User: The target is an HMG box domain-containing protein from Glomeraceae, or possibly one domain of it, paired with a 65-residue minibinder.

Target: MDFSQEVEEIRQDIANGPPLFPPPINDPNDITLRFKQKTCRRKKCITGYGLLKFFILNQTRARNNLVINKIARDLWVTTTRHNRMAYINLSNQINNIRLEKFGI

Starting binder: HPITVDEFWDLAVSIVENGATPSDVEFKTRAFLELERRLEAEGDAEELDILRFIFEDFIEAVENQ

Modelled complex:
Amino acid sequence: MDFSQEVEEIRQDIANGPPLFPPPINDPNDITLRFKQKTCRRKKCITGYGLLKFFILNQTRARNNLVINKIARDLWVTTTRHNRMAYINLSNQINNIRLEKFGI
Amino acid sequence: HPITVDEFWDLAVSIVENGATPSDVEFKTRAFLELERRLEAEGDAEELDILRFIFEDFIEAVENQ
Repeated sequence: MDFSQEVEEIRQDIANGPPLFPPPINDPNDITLRFKQKTCRRKKCITGYGLLKFFILNQTRARNNLVINKIARDLWVTTTRHNRMAYINLSNQINNIRLEKFGI
Repeated sequence: HPITVDEFWDLAVSIVENGATPSDVEFKTRAFLELERRLEAEGDAEELDILRFIFEDFIEAVENQ
């Protein structure tokens, strides 16, 4: 595996895509529909970090989740509290929709 | 020797790069459980969430080798 090449590929894909801060999709209903289509086996509550990782996965051609997780963590710890709260609040709205519609 | 989440991640990458054995997976699972227990005791919910994602991704990477 060549993780250095994958890191560069993912960073380029992020730079060429929509900004991750603020969240590129801010309608929790739209996100809920997309999440069901791509990750249908998750039963856990979605977290702000998990949502950031989800957006990165959708913006990159890369398939190595360990490398994607590294980039997601670096972004999460270096961004502002305001940006983290935007993701956390959005994840809470998604979780409320999932609870109301699906009981999960 | 207690490890950090960053050290846990670095080791996970190294194991996958070199080809994970069943012994590597067992060792990493024990390290995960110890680190999880520590973060729970410290009340570090955000780091705990990140650790859980790292471990899930490690297991998936091993399964796809």

Where is the site?

Model: It spans helical target residues from Y49 to R84 and loop residues including M1, F3, K44 and T47. All structures and substitution effects here are inferred by computation, not measured.

User: The starting binder has no reliable pose, so its F53, in helix 3, has no known partners. Would F53H be a gain or a loss?

Model: A predicted gain, and it is kept. H53 rests against target Y49 and K53, hydrogen-bonding to the lysine. A polar ring probably suits this partly charged patch.

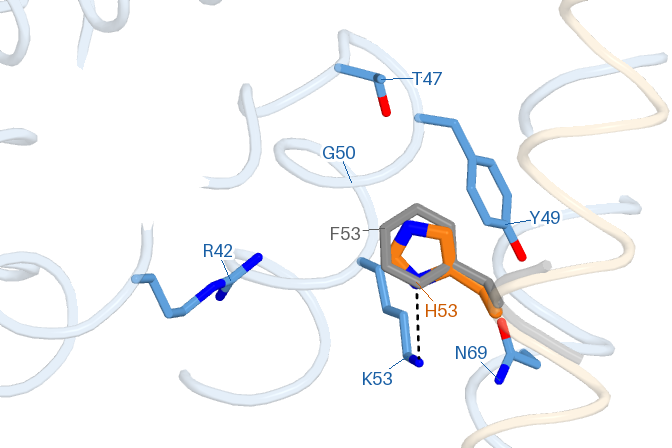
F53H (old side chain gray, new orange) with target residues in blue, including Y49 and K53. These views use one predicted model apiece and draw its polar contacts as dashes; the text follows the consensus of the predictions, so the two can differ.

User: Binder loop residue E17 touches target F3 and hydrogen-bonds to its backbone. Is E17P favourable?

Model: Yes, highly favourable in the model, and it is carried forward. P17 lies against target M1. Removing a negative charge near target D2 may help.

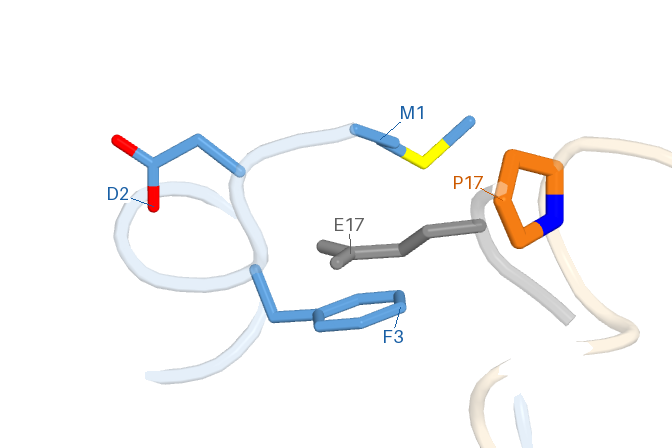
E17P with target M1, D2 and F3.

User: Binder V13, in helix 1, touches target F3. Is V13F a help or a hindrance?

Model: A large predicted hindrance. F13 also reaches target V67, but binder D6 loses its salt bridge to target K70, and binder W9 its hydrogen bond to target L66. The ring probably displaces the helix.

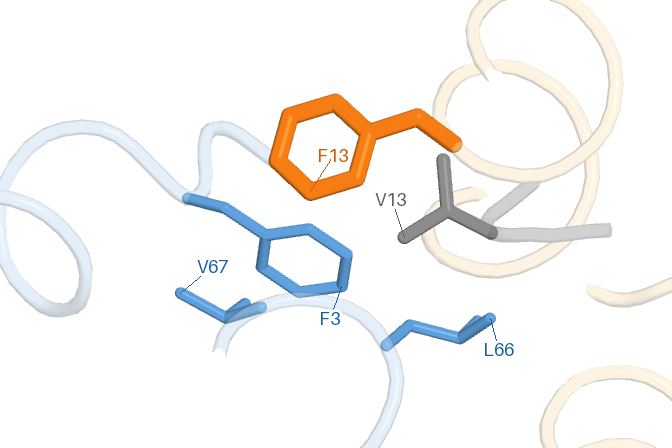
V13F with target F3, L66 and V67.

User: Binder W9 leans on target L66 and K70, bonding to the L66 backbone. Does W9F with V13T, at the F3 contact, raise affinity?

Model: No, predicted affinity falls sharply. F9 keeps the packing without the hydrogen bond, T13 adds target L66, and binder P17 leaves target M1. Either substitution could be responsible.

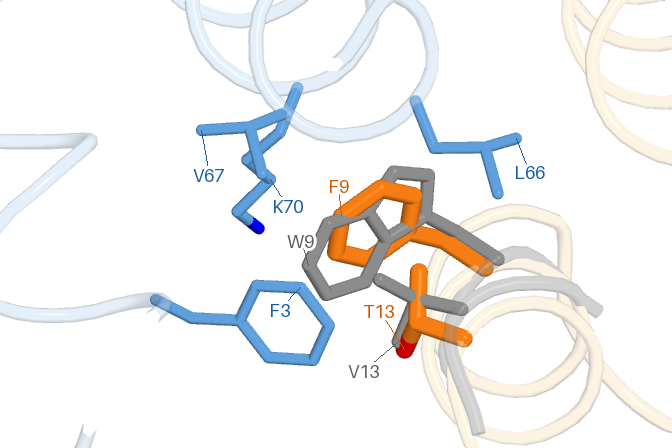
W9F and V13T with target F3, L66 and K70.

User: In binder helix 3, E46 grazes target W76, R84 and I88, while E47 pairs with target R73. How does E46I with E47D change binding?

Model: It badly erodes predicted binding, leaving no dependable pose. Removing one acid and shortening another may suit these arginines poorly.

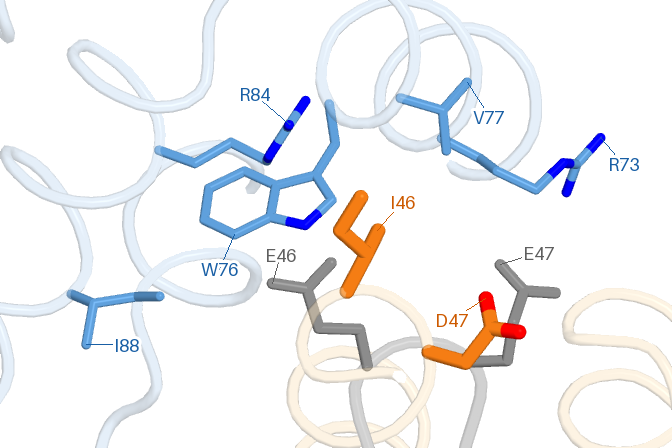
E46I and E47D with target R73, W76 and R84.

User: Binder V16 touches target F3, and binder D49 hydrogen-bonds to target T47. Would V16W with D49H be a gain or a loss?

Model: A large predicted loss, with no trustworthy pose. Both side chains grow, so crowding is plausible at either position.

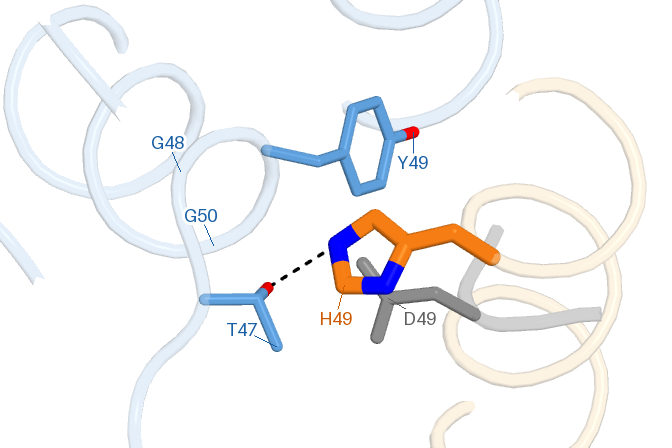
D49H with target T47, G48, Y49 and G50.

User: Binder D57 forms a salt bridge with target K53, hydrogen-bonds to N69 and touches N65 and L66. Is D57T favourable alongside W9Y, at the L66 and K70 contact?

Model: No, the prediction is strongly unfavourable. Neither new residue holds a steady contact. Binder E46 gains a salt bridge to target R84, but those to target K44 and K70 disappear. Losing the well-connected aspartate may matter, though this variant doesn't isolate it.

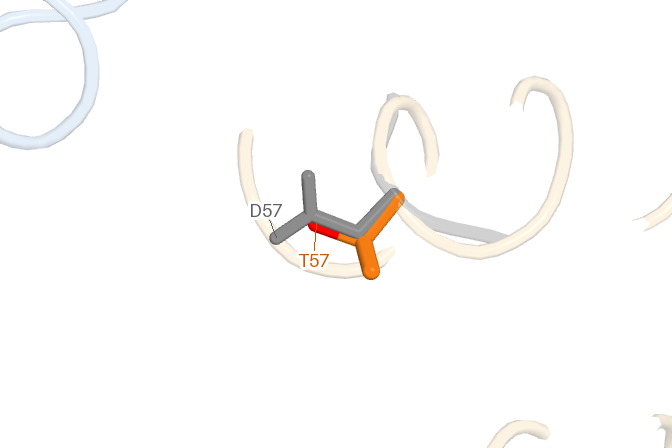
D57T, the old binder overlaid on the new pose, with no target residue close enough to draw.

User: Binder F27, in helix 2, has no stable target contact. What is the verdict on F27E?

Model: A predicted hindrance. E27 has no such contact either, so the interface offers no explanation. Perhaps the phenylalanine supports the binder's fold.

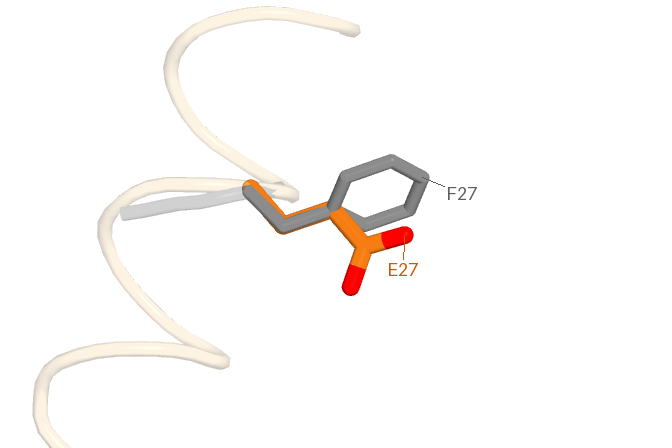
F27E, with no target residue close enough to draw.

User: Does F27E combined with V13I, at the target F3 contact, raise affinity?

Model: No, it reduces predicted affinity. I13 touches target F3 and L66. Since F27E also loses alone, isoleucine need not be at fault.

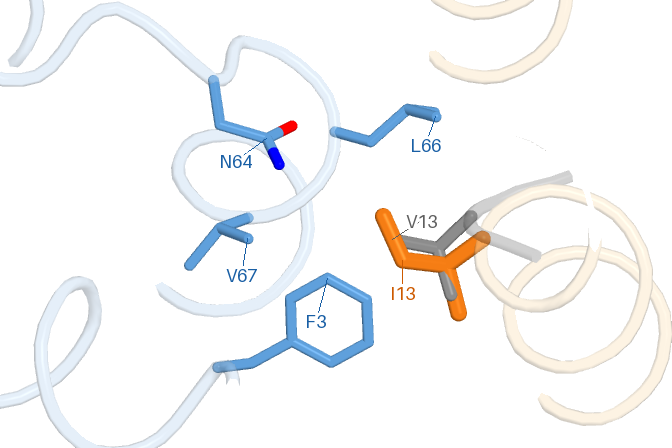
V13I with target F3, L66 and V67.

User: Binder P17 touches target M1, and binder E47 pairs with target R73. How does P17Q with E47D change binding?

Model: It greatly weakens modelled binding. Q17 moves to target F3 and D47 keeps the salt bridge, but binder D6 loses target K70. The interface seems to slip, for no clear reason.

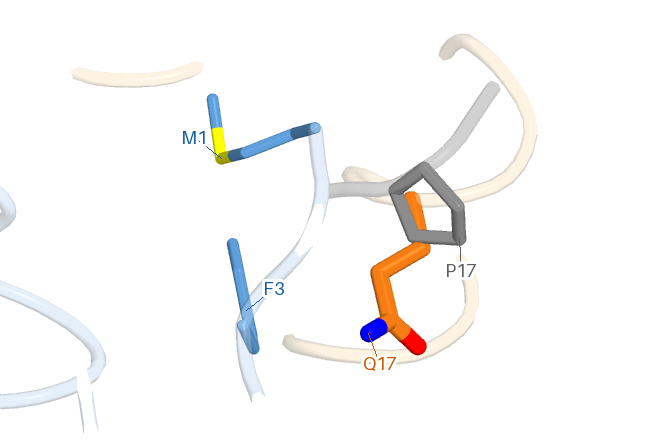
P17Q with target M1 and F3, the old binder overlaid on the new pose.

User: In binder helix 1, D6 pairs with target K70 and R73, and W9 sits on target L66 and K70. Would D6K with W9L be a gain or a loss?

Model: A predicted gain, so both join F53H and E17P in the best design so far. L9 meets target N69 and K70. Although K6 puts like charge near K70, binder D10 takes over that salt bridge, and binder V13 adds target L66 and K70. The helix probably settles better, but neither substitution can be credited alone.

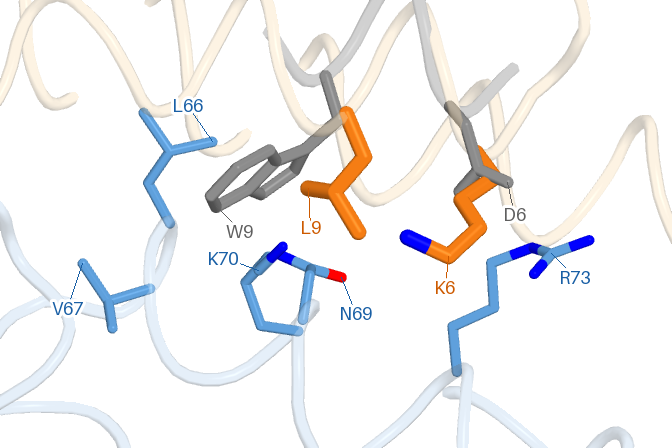
W9L and D6K with target L66, N69, K70 and R73.

User: Binder S14, in helix 1, has no steady partner, while E56, in helix 3, pairs with target K44. Is S14V with E56L favourable?

Model: No, it is predicted to be very unfavourable, and the pose becomes uncertain. Leucine cannot form the salt bridge, a plausible cause, though S14V may contribute.

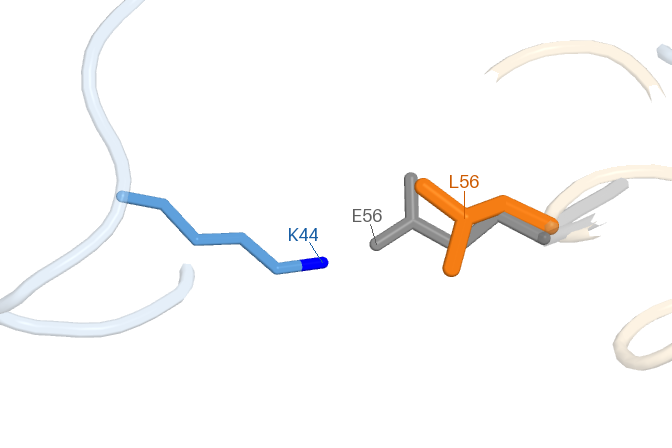
E56L with target K44, the variant overlaid on the earlier pose.

User: Binder R52, in helix 3, makes no lasting target contact. Is R52Q a help or a hindrance?

Model: Neither, by prediction, so it is not kept. Q52 also stays free, which may explain the tolerance, although binder E46 loses its salt bridge to target R84.

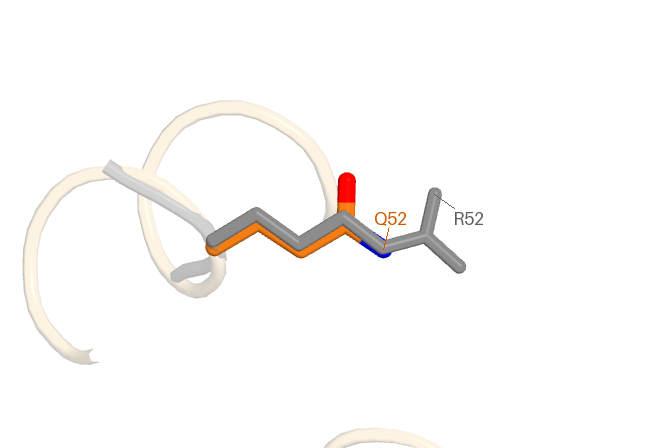
R52Q, with no target residue close enough to draw.

User: Binder L11, in helix 1, also lacks a steady partner. Does L11S raise affinity?

Model: No, predicted affinity is about unchanged, and L11 stays. S11 remains off the interface, while binder V16 moves from target V67 to L66 and binder E46 stops resting on target W76. These shifts appear to cost little.

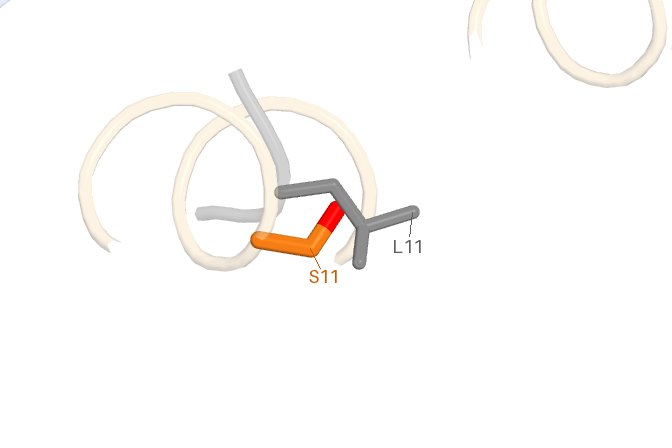
L11S, with no target residue close enough to draw.

User: How does P17K, at the contact with target M1, change binding?

Model: It leaves modelled binding roughly as is, and P17 stays. K17 touches target F3 instead. Proline is therefore not essential, and its earlier gain may owe more to removing glutamate.

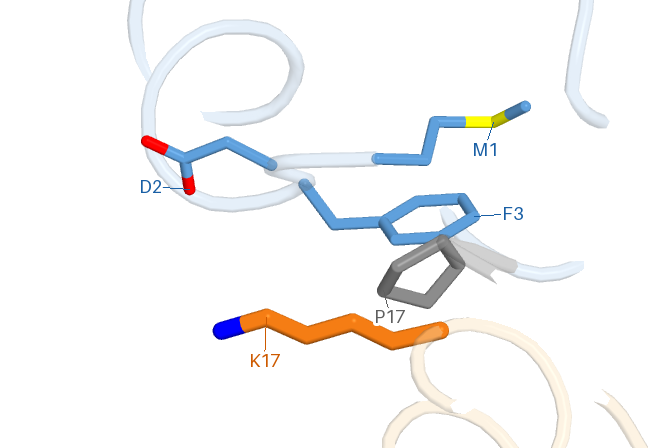
P17K with target M1, D2 and F3.

User: Binder E47 pairs with target R73, and binder D49 bonds to target T47. Would E47D with D49S be a gain or a loss?

Model: Neither in the model, so they are not adopted. D47 loses the salt bridge, and S49 only brushes target T47 and Y49. Possibly in compensation, binder H53 bonds to T47 and binder K6 rests on R73.

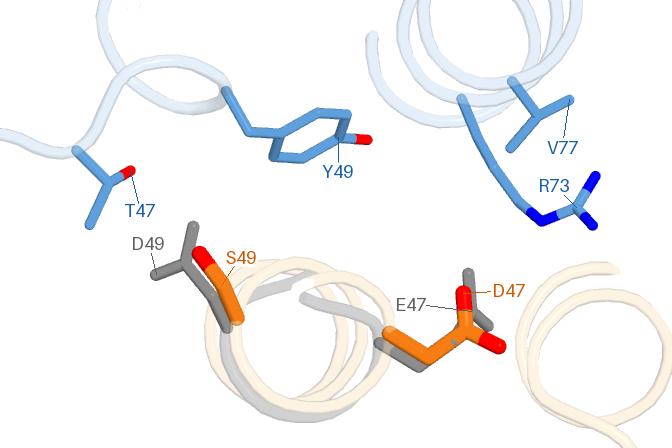
D49S and E47D with target T47, Y49 and R73.

User: Is E56A, at the salt bridge with target K44, favourable?

Model: No, it is strongly unfavourable in the prediction, and no reliable pose remains. This substitution stands alone, suggesting that the salt bridge anchors the binder and that E56L could explain the earlier paired loss.

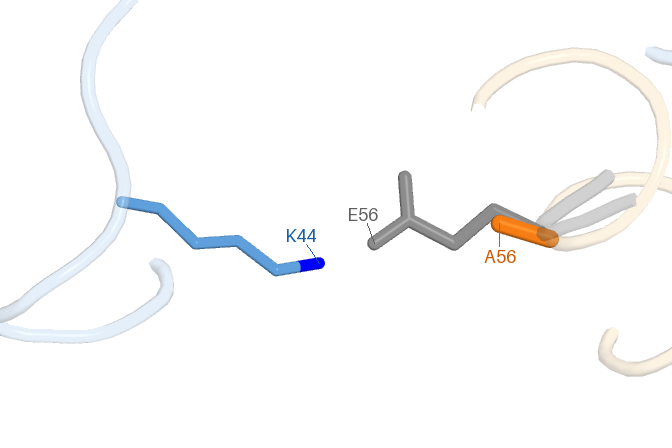
E56A with target K44, the variant overlaid on the earlier pose.

User: Binder E46 rests on and hydrogen-bonds to target W76, and pairs with target R84. What is the verdict on E46W?

Model: A large predicted hindrance. W46 lies on target W76, V77 and R84, but the pose shifts and binder L9 leaves target N69 and K70. Other variants lose individual E46 contacts harmlessly, so bulk is the likelier problem.

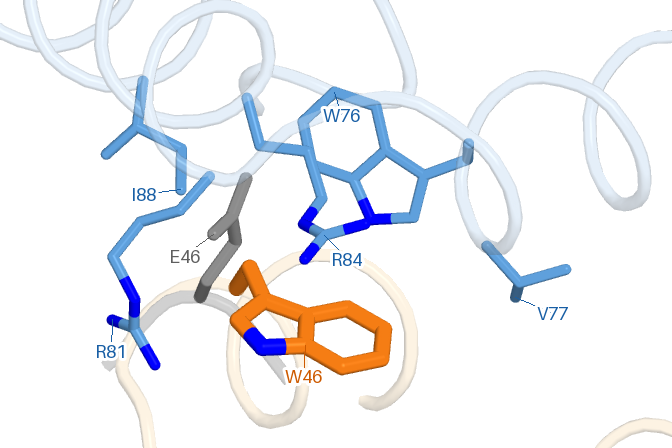
E46W with target W76, V77 and R84, the old binder overlaid on the new pose.

User: Which design is best overall?

Model: The one carrying D6K, W9L, E17P and F53H, which has a confident modelled interface and is predicted to bind far better than the start.

Final binder: HPITVKEFLDLAVSIVPNGATPSDVEFKTRAFLELERRLEAEGDAEELDILRHIFEDFIEAVENQ

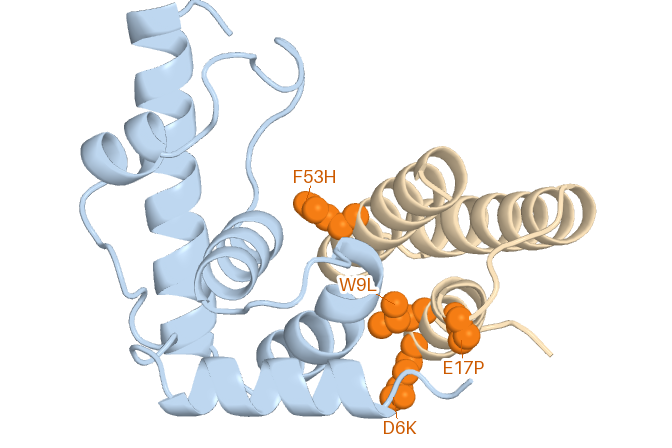
The final complex, target pale blue and binder pale orange, with side chains that differ from the start as orange spheres.

User: What does this target want from a binder?

Model: The predictions favor acids facing its basic residues, with modestly sized hydrophobic side chains around its L66.

On binder helix 3, E56 has the clearest support, pairing with target K44. Histidine at 53 suits target Y49 and K53, while binder D57 engages target K53 and N69, and binder E46 meets target W76 and R84. Binder I50, I54 and F58 add packing, though they are untested.

On binder helix 1, L9, A12, V13, I15 and V16 cover target F3, L66, V67, N69 and K70, with binder D10 supplying the salt bridge to K70. K6 and L9 are supported only as a pair. Binder position 17 takes proline or lysine, while 11 and 52 tolerate the polar replacements tried.

The predictions argue against large aromatics at binder positions 13 and 46, removing the acid at 56, and placing an acid at 17 or 27.